Scientist: The target is SoxS, a transcriptional regulator of the superoxide response in Enterobacterales. The site is mostly helical, and the binder is a nanobody, with both chains numbered sequentially.

Target: MSHQEIINTLTAWIDEHIDQPMNIDVVAKKSGYSKWYLQRMFRTVKRQTLGEYIRQRRLLMAAEALRTTERPIFDIAMDYGYVSQQTFSRVFRREFDRTPTDYRQSA

Starting binder: EVQLVESGGGLVQTGGSLRLSCTASGSIVLFINMGWYRQVPGTQYELVAGIYLPDRIKYEDSVKGRFTISRDNAKNTLYLQMNSLKPEDTGMYYCAGRLVLSRYDSWGQGTQVTVSS

This is the structural model for those sequences.
């Protein structure tokens, strides 16, 4: 099975489970590959690290949650892996040019 | 580095149509924004159409009603449907976007659109 096929299967699984606890340790355990080998395959196939992919997907899912739910911003930040609402808000504002509150309310 | 590859350009008569495609090497859902830009030689790049999260779409005034931007997440492809083409639409069309948490924009190599009288 090619590296392409392996990584496509893993990313499909990651995308399906991105709303659950997700990090490189979880993916390595699921796949049975070492973290190092997994990173090498992922970078070769997707041209980015697995950690970068997970962080990107989780921030985008948090942005989706802001728009599609009325959940407290604190809860969204925690569910998507941020250590605090303050950290989440700083990263979010940098990326979206809006606070999480403003993003939620705009269209 | 995520790569963008455009296709679908060509020569078409005034009033004709073309559909541009931009295929990403990674997941297109990771882009916080994506769009089509065009350049006539010797000029600056001009935004033609863009998609911005969460669902905002922006068109340059001269193409409104004639061009439609869309994307297919399953195929990791961004499209530009260009109808009622005019000679002033002639130019090199580029797909570009920014991956979330990235410092840099990603750009394709461009595809030529030429609209004859």
């Amino acid at each position: 099975m090619s590296h392409q096929e392996i990584i496509n299967t893993l990313t499909a699984w990651i995308d399906e489970h991105i709303d659950q606890p997700m990090n490189i340790d979880v993916v390595a355990k699921k796949s049975g590959y070492s973290k190092w080998y997994l990173q090498r395959m992922f970078r070769t196939v997707k041209r980015q690290t697995l950690g970068e992919y997970i962080r990107q997907r989780r921030l985008l899912m948090a942005a989706e949650a802001l728009r599609t739910t009325e959940r407290p911003i604190f809860d969204i930040a925690m569910d998507y892996g941020y250590v605090s609402q303050q950290t989440f808000s700083r990263v979010f504002r940098r990326e979206f040019d809006r606070t999480p509150t403003d993003y939620r309310q705009s269209a | 580095e995520v790569q963008l590859v455009e296709s679908g350009g060509g020569l078409v008569q005034t009033g004709g149509s073309l559909r541009l495609s931009c295929t990403a090497s990674g997941s297109i859902v990771l882009f916080i924004n994506m769009g089509w830009y065009r350049q006539v030689p010797g000029t600056q790049y001009e935004l033609v159409a863009g998609i911005y999260l969460p669902d905002r779409i922006k068109y340059e005034d001269s193409v409104k009603g004639r061009f439609t931007i869309s994307r297919d997440n399953a195929k990791n492809t961004l499209y530009l449907q260009m109808n009622s083409l005019k000679p002033e639409d002639t130019g090199m069309y580029y797909c570009a976007g920014r991956l979330v948490l990235s410092r840099y924009d990603s750009w394709g190599q461009g595809t030529q659109v030429t609209v004859s009288s």

Colleague: The structures and outcomes are all predictions, so experiments might show something different. Initially, the binder's CDR1 loop rests on target Tyr53, Gln56, Arg57, Glu95 and Phe96, and CDR2 meets target Arg67, Phe96 and Tyr103. CDR3 lies against the helix carrying target Gln56, Leu59 and Leu60, and also bonds to Glu95.

Scientist: With that as the working design, is L30R/L53E/R98S good or bad for binding?

Colleague: Very bad, by prediction, with no reliable pose. Binder Leu30 and Leu53, which contact target Tyr53 and Phe96 respectively, become charged, and serine cannot replace binder Arg98's salt bridge to target Glu95. Any of these could be responsible.

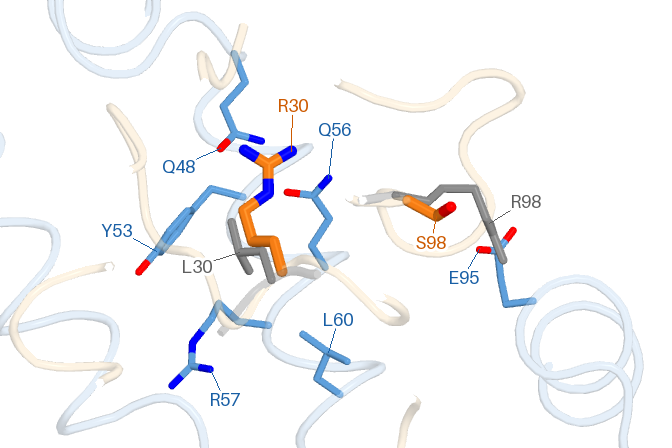
L30R/R98S overlaid on the earlier pose near target Tyr53, Arg57 and Glu95, with old side chains gray, new ones orange and target residues blue. Here and below, any dashes link polar atoms that lie close in one sampled model; the text goes by what most predictions agree on, which may be fewer bonds.

Scientist: Does R98K/L99Q/L101W retain, exceed or fall short of the working design's binding?

Colleague: It is predicted to fall far short, and its placement is uncertain. Lysine keeps the charge facing target Glu95 but has less reach, while tryptophan may crowd target Arg55 and Leu59.

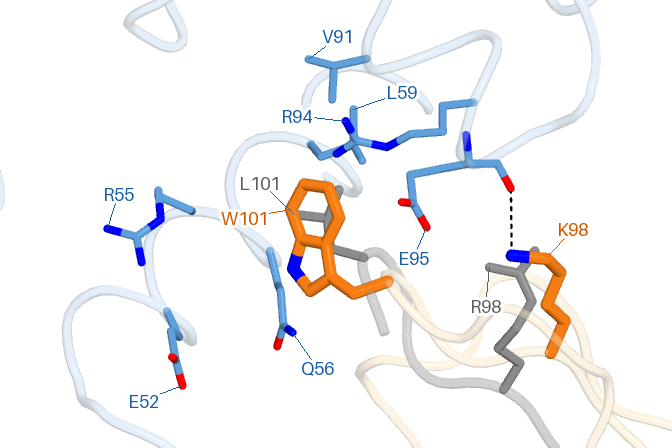
L101W/R98K near target Arg55, Leu59 and Glu95.

Scientist: Is S27R/L53F/L99T/V100D likely to make the binder stickier?

Colleague: No, the expectation is far less sticky, with no convincing fit. One suspect among the four edits is V100D, which puts a charge where valine meets the oily target residues Leu59 and Leu60.

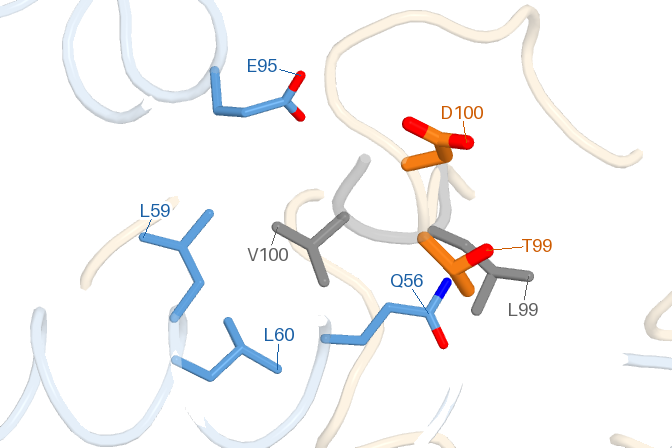
V100D/L99T overlaid on the earlier pose near target Gln56, Leu59 and Leu60.

Scientist: Good or bad for binding: S27G/L53W/R98K/L99N?

Colleague: Very bad, as modelled. Tryptophan may be too bulky where binder Leu53 meets target Phe96, but four edits and an unsettled pose leave the cause open.

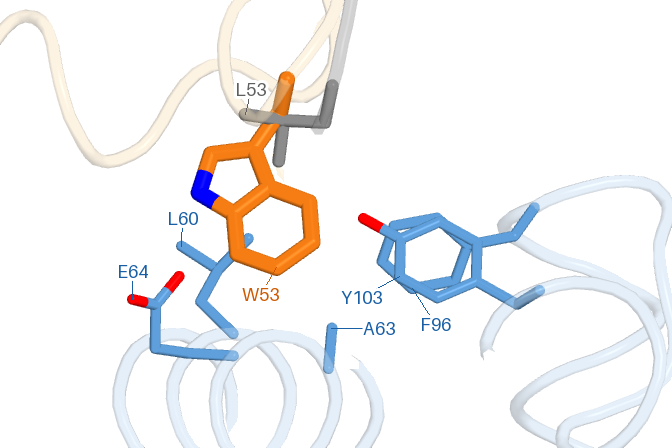
L53W overlaid on the earlier pose near target Leu60, Phe96 and Tyr103.

Scientist: Does V29I/V100I/D105E match, beat or trail the working design?

Colleague: It beats it in predicted binding and becomes the working design. Binder Ile100 keeps valine's backbone hydrogen bond to target Gln56 and its packing against Leu59 and Leu60, and now reaches Glu95 and Phe96 too. Binder Ile29 still meets target Arg57, and position 105 makes no lasting contact. The extra carbon at 100 plausibly fills spare room, though that edit isn't isolated.

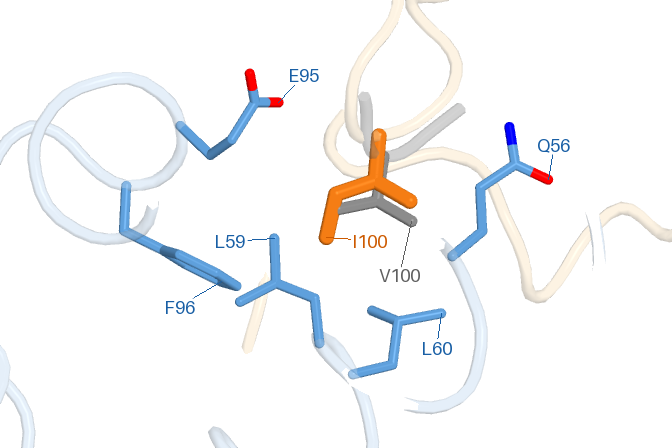
V100I among target Gln56, Leu59, Leu60, Glu95 and Phe96.

Scientist: Would S27V/P54A/I100L make it stickier?

Colleague: No, it is predicted to be much less sticky, without a dependable pose. Valine lacks the hydroxyl of binder Ser27, a residue now hydrogen-bonded to target Lys46. Alanine removes the proline ring beside target Arg67 and Tyr103, and leucine shifts the branching at 100. Their effects can't be separated.

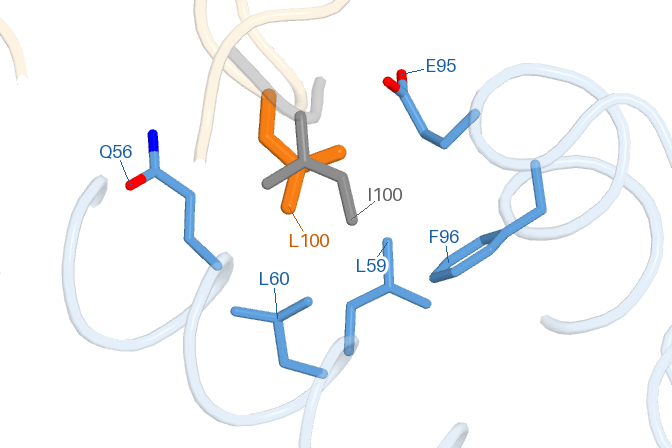
I100L near target Leu59, Leu60 and Phe96.

Scientist: Is I100P alone good or bad?

Colleague: Bad for predicted binding. The backbone hydrogen bond to target Gln56 survives, but proline no longer reaches target Leu59, Glu95 or Phe96, and binder Leu101 loses its packing against Gln56. The side chain's reach appears to matter.

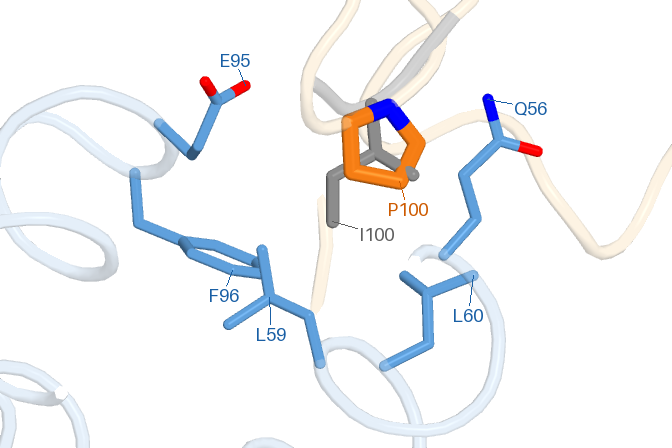
I100P near target Gln56, Leu59 and Phe96.

Scientist: How does S27L/L30I/S102G measure up to the working design?

Colleague: Its computed binding falls far short, with no clear docking position. It gives up the serine facing target Lys46, reshapes the side chain against target Tyr53, and may loosen CDR3 with glycine. No single cause stands out.

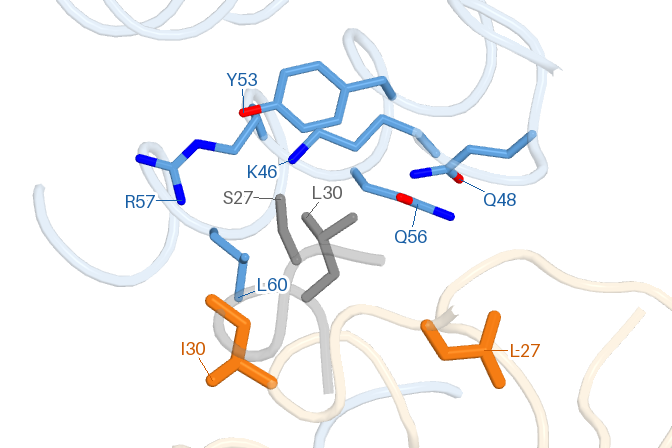
L30I/S27L near target Lys46, Tyr53 and Arg57.

Scientist: Is L101W by itself likely to be stickier?

Colleague: No, far less sticky by prediction, and no trustworthy pose emerges. Binder Leu101 fits among target Arg55, Gln56, Leu59 and Glu95, with a backbone hydrogen bond to Glu95. Tryptophan's double ring probably doesn't fit that space.

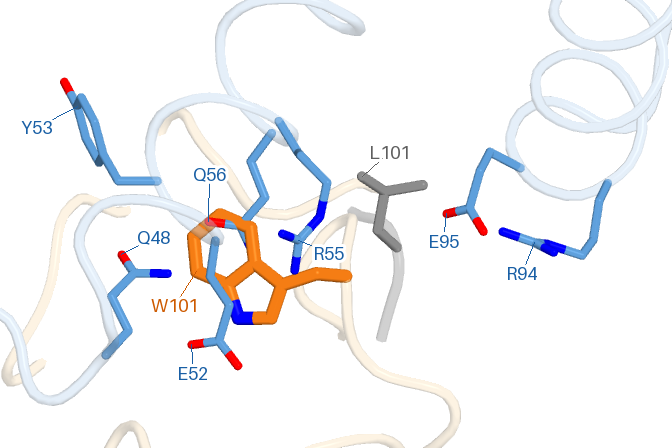
L101W overlaid on the earlier pose near target Arg55, Gln56 and Glu95.

Scientist: Good or bad: L30M/L53Y/R98L/I100L?

Colleague: Very bad for modelled binding. Leucine cannot form binder Arg98's salt bridge to target Glu95, and three packing residues change shape at once. Without a settled pose, the blame can't be divided.

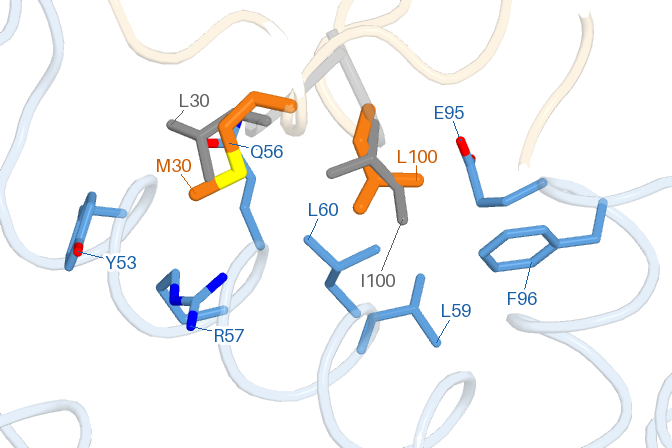
I100L/L30M near target Tyr53, Leu60 and Phe96.

Scientist: Does I29S retain, exceed or fall short of the current binding?

Colleague: It roughly retains it, by prediction, and the working design keeps Ile29. Serine only grazes target Arg57 and Leu60, and binder Ser27 loses its hydrogen bond to target Lys46. Neither that bond nor isoleucine's packing against Arg57 seems essential.

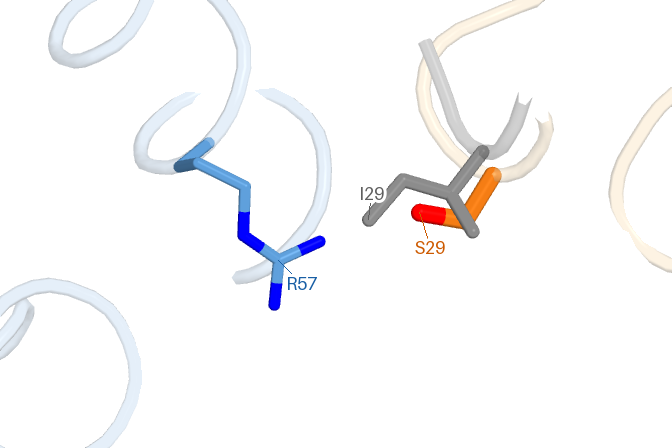
I29S beside target Arg57.

Scientist: Would L30Y/P54A/L101P be stickier?

Colleague: No, it is expected to be much less sticky, with no credible pose. All three edits alter packing residues, and proline at 101 also constrains a backbone that hydrogen-bonds to target Glu95, which may contribute.

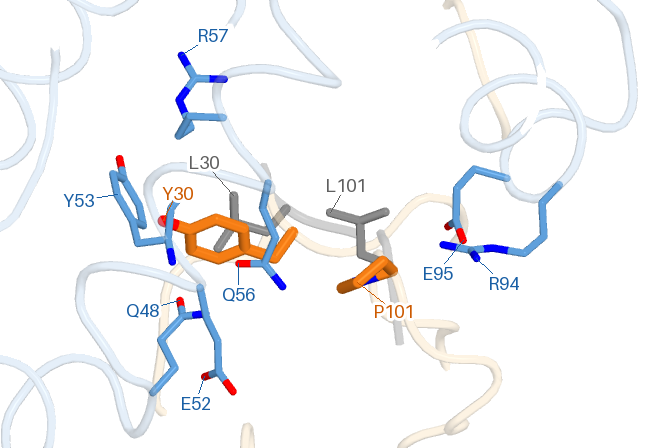
L30Y/L101P overlaid on the earlier pose near target Tyr53, Gln56 and Glu95.

Scientist: Is I100H good or bad for binding?

Colleague: Very bad, as computed, and the mutant can't be placed reliably. Histidine's flat, polar ring probably suits target Leu59, Leu60 and Phe96 much less than isoleucine's branched hydrocarbon does.

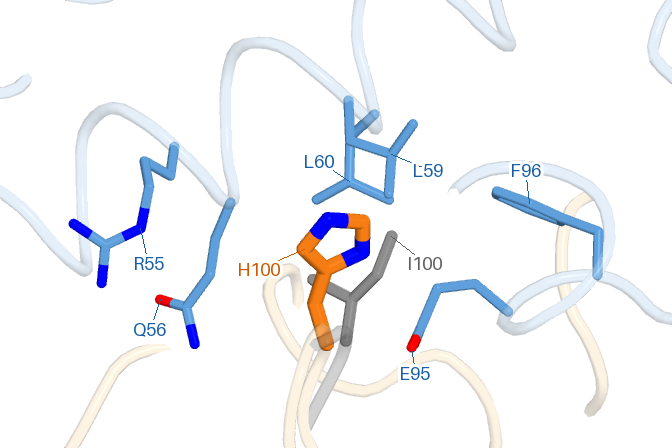
I100H overlaid on the earlier pose near target Leu59, Leu60 and Phe96.

Scientist: Does L30R alone match, beat or trail the working design?

Colleague: It trails far behind in predicted binding, with its pose uncertain. Binder Leu30 nestles against target Tyr53, Gln56 and Arg57. Arginine may spoil that fit and be repelled by Arg57.

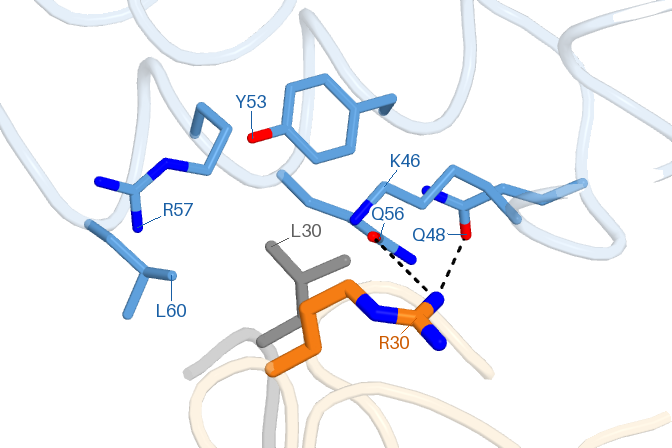
L30R near target Tyr53, Gln56 and Arg57.

Scientist: Is L53G likely to make the binder stickier?

Colleague: Yes, it is predicted to be stickier, and it is carried forward. Leucine's contact with target Phe96 goes, but CDR2 resettles around target Arg98: binder Gly53 makes a backbone hydrogen bond to it, Asp55 forms a salt bridge, and Arg56 lies against it. Binder Pro54 leaves target Arg67 and Tyr103 for Phe96, while binder Ile32 loses target Glu95. Removing the side chain may give the loop room or flexibility to shift.

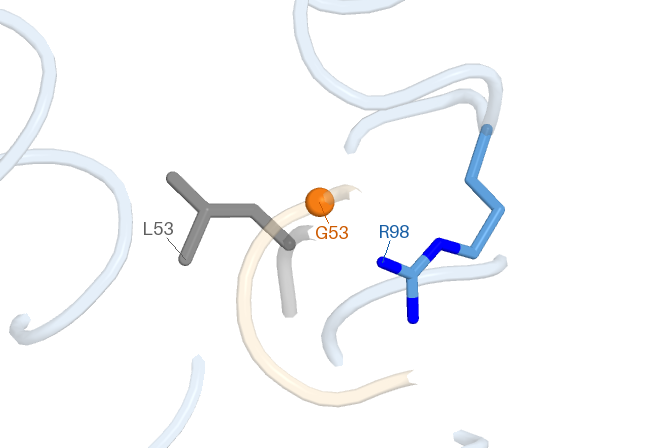
L53G beside target Arg98, with the old binder overlaid on the new pose.

Scientist: Good or bad for binding: P54V/L99I/S102R/R103D?

Colleague: Good, as modelled, so this mutant becomes the working design. Binder Val54 touches target Tyr103 as well as Phe96, and binder Arg102 forms a salt bridge to target Glu52 where serine had no steady partner. Binder Ile32 also regains target Glu95. Position 99 still only brushes the target and 103 stays clear, so P54V and S102R are the likelier contributors, though neither is isolated.

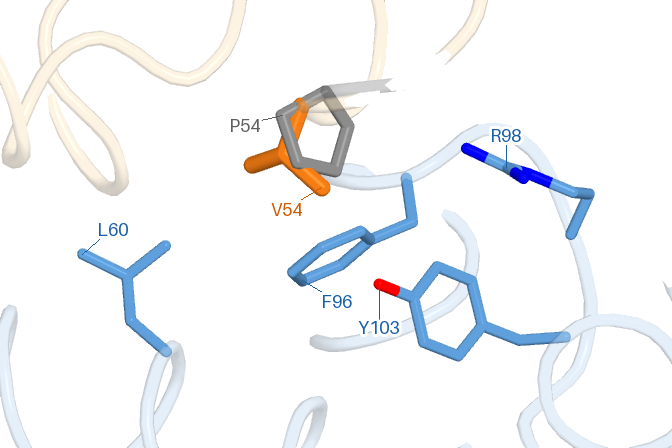
P54V near target Phe96 and Tyr103.

Scientist: How does G26S/R56S/L101R compare with that design?

Colleague: Its predicted binding falls far short, with no well-defined pose. Arginine at 101 would bring positive charge beside target Arg55, and R56S removes the side chain lying against target Arg98. Either could hurt.

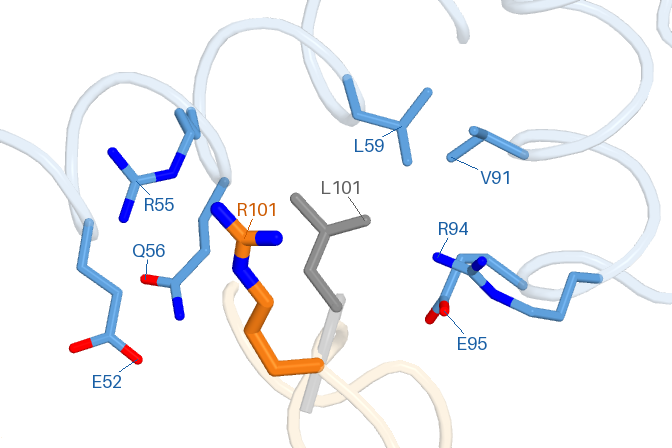
L101R overlaid on the earlier pose near target Arg55, Leu59 and Glu95.

Scientist: Would D55E make it stickier?

Colleague: No, far less sticky by prediction, despite the unchanged charge. Binder Asp55 bridges both target Arg67 and Arg98, whereas glutamate keeps only Arg67. Binder Gly53 also loses its bond to target Arg98, and Val54 its contact with target Phe96. One extra carbon apparently displaces the loop.

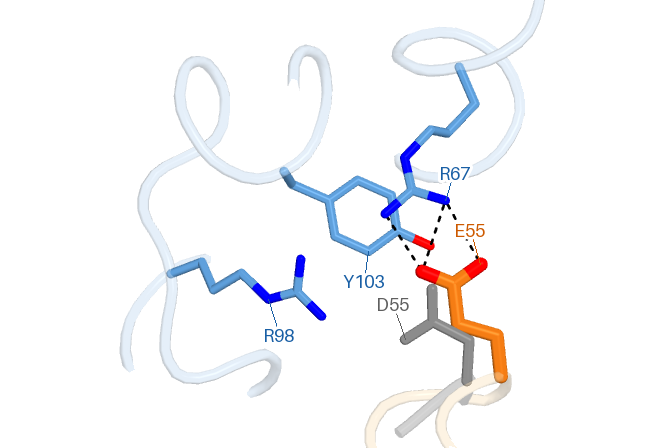
D55E near target Arg67, Arg98 and Tyr103.

Scientist: Is R56K/L101Y/R102G good or bad?

Colleague: Very bad for computed binding. Binder Tyr101 keeps leucine's contacts and adds target Val91, and contacts appear elsewhere with target Arg57, Glu64 and Glu95. But glycine forfeits the salt bridge to target Glu52, binder Lys56 only skims the surface, and CDR2 loses its hold on target Arg98 and Phe96. Those losses seem to outweigh the gains.

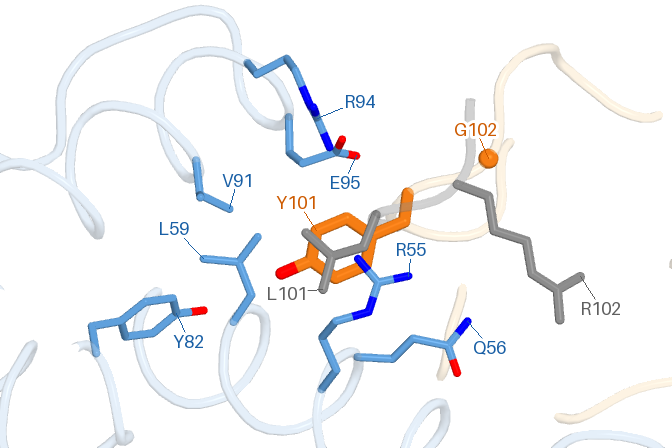
L101Y/R102G near target Arg55, Val91 and Glu95.

Scientist: Which design comes out best overall?

Colleague: The one combining V29I/V100I/D105E, L53G and P54V/L99I/S102R/R103D. It is predicted to bind far better than the start, with a confidently modelled interface.

Final binder: EVQLVESGGGLVQTGGSLRLSCTASGSIILFINMGWYRQVPGTQYELVAGIYGVDRIKYEDSVKGRFTISRDNAKNTLYLQMNSLKPEDTGMYYCAGRIILRDYESWGQGTQVTVSS

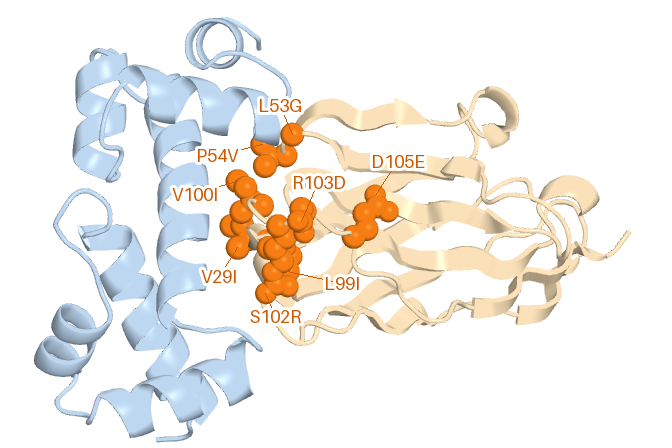
The final complex, with the target pale blue, the binder pale orange and side chains that differ from the start as orange spheres.

Scientist: So what does this target want from a binder?

Colleague: The predictions favor medium-sized hydrocarbon side chains at the core: binder Leu30 against target Tyr53, Ile100 against target Leu59, Leu60 and Phe96, and Leu101 against target Arg55 and Leu59. In CDR2, they favor glycine at 53 and the short acid Asp55 facing target Arg67 and Arg98, with binder Val54 on the nearby aromatic rings. Binder Arg98 and Arg102 pair with target Glu95 and Glu52, though neither is tested alone, and binder position 29 tolerates serine.

They disfavor arginine at binder position 30, proline or histidine at 100, tryptophan at 101 and glutamate at 55. Shape and length appear to count as much as charge or oiliness, so even a conservative edit needs to be checked against the whole loop's contacts.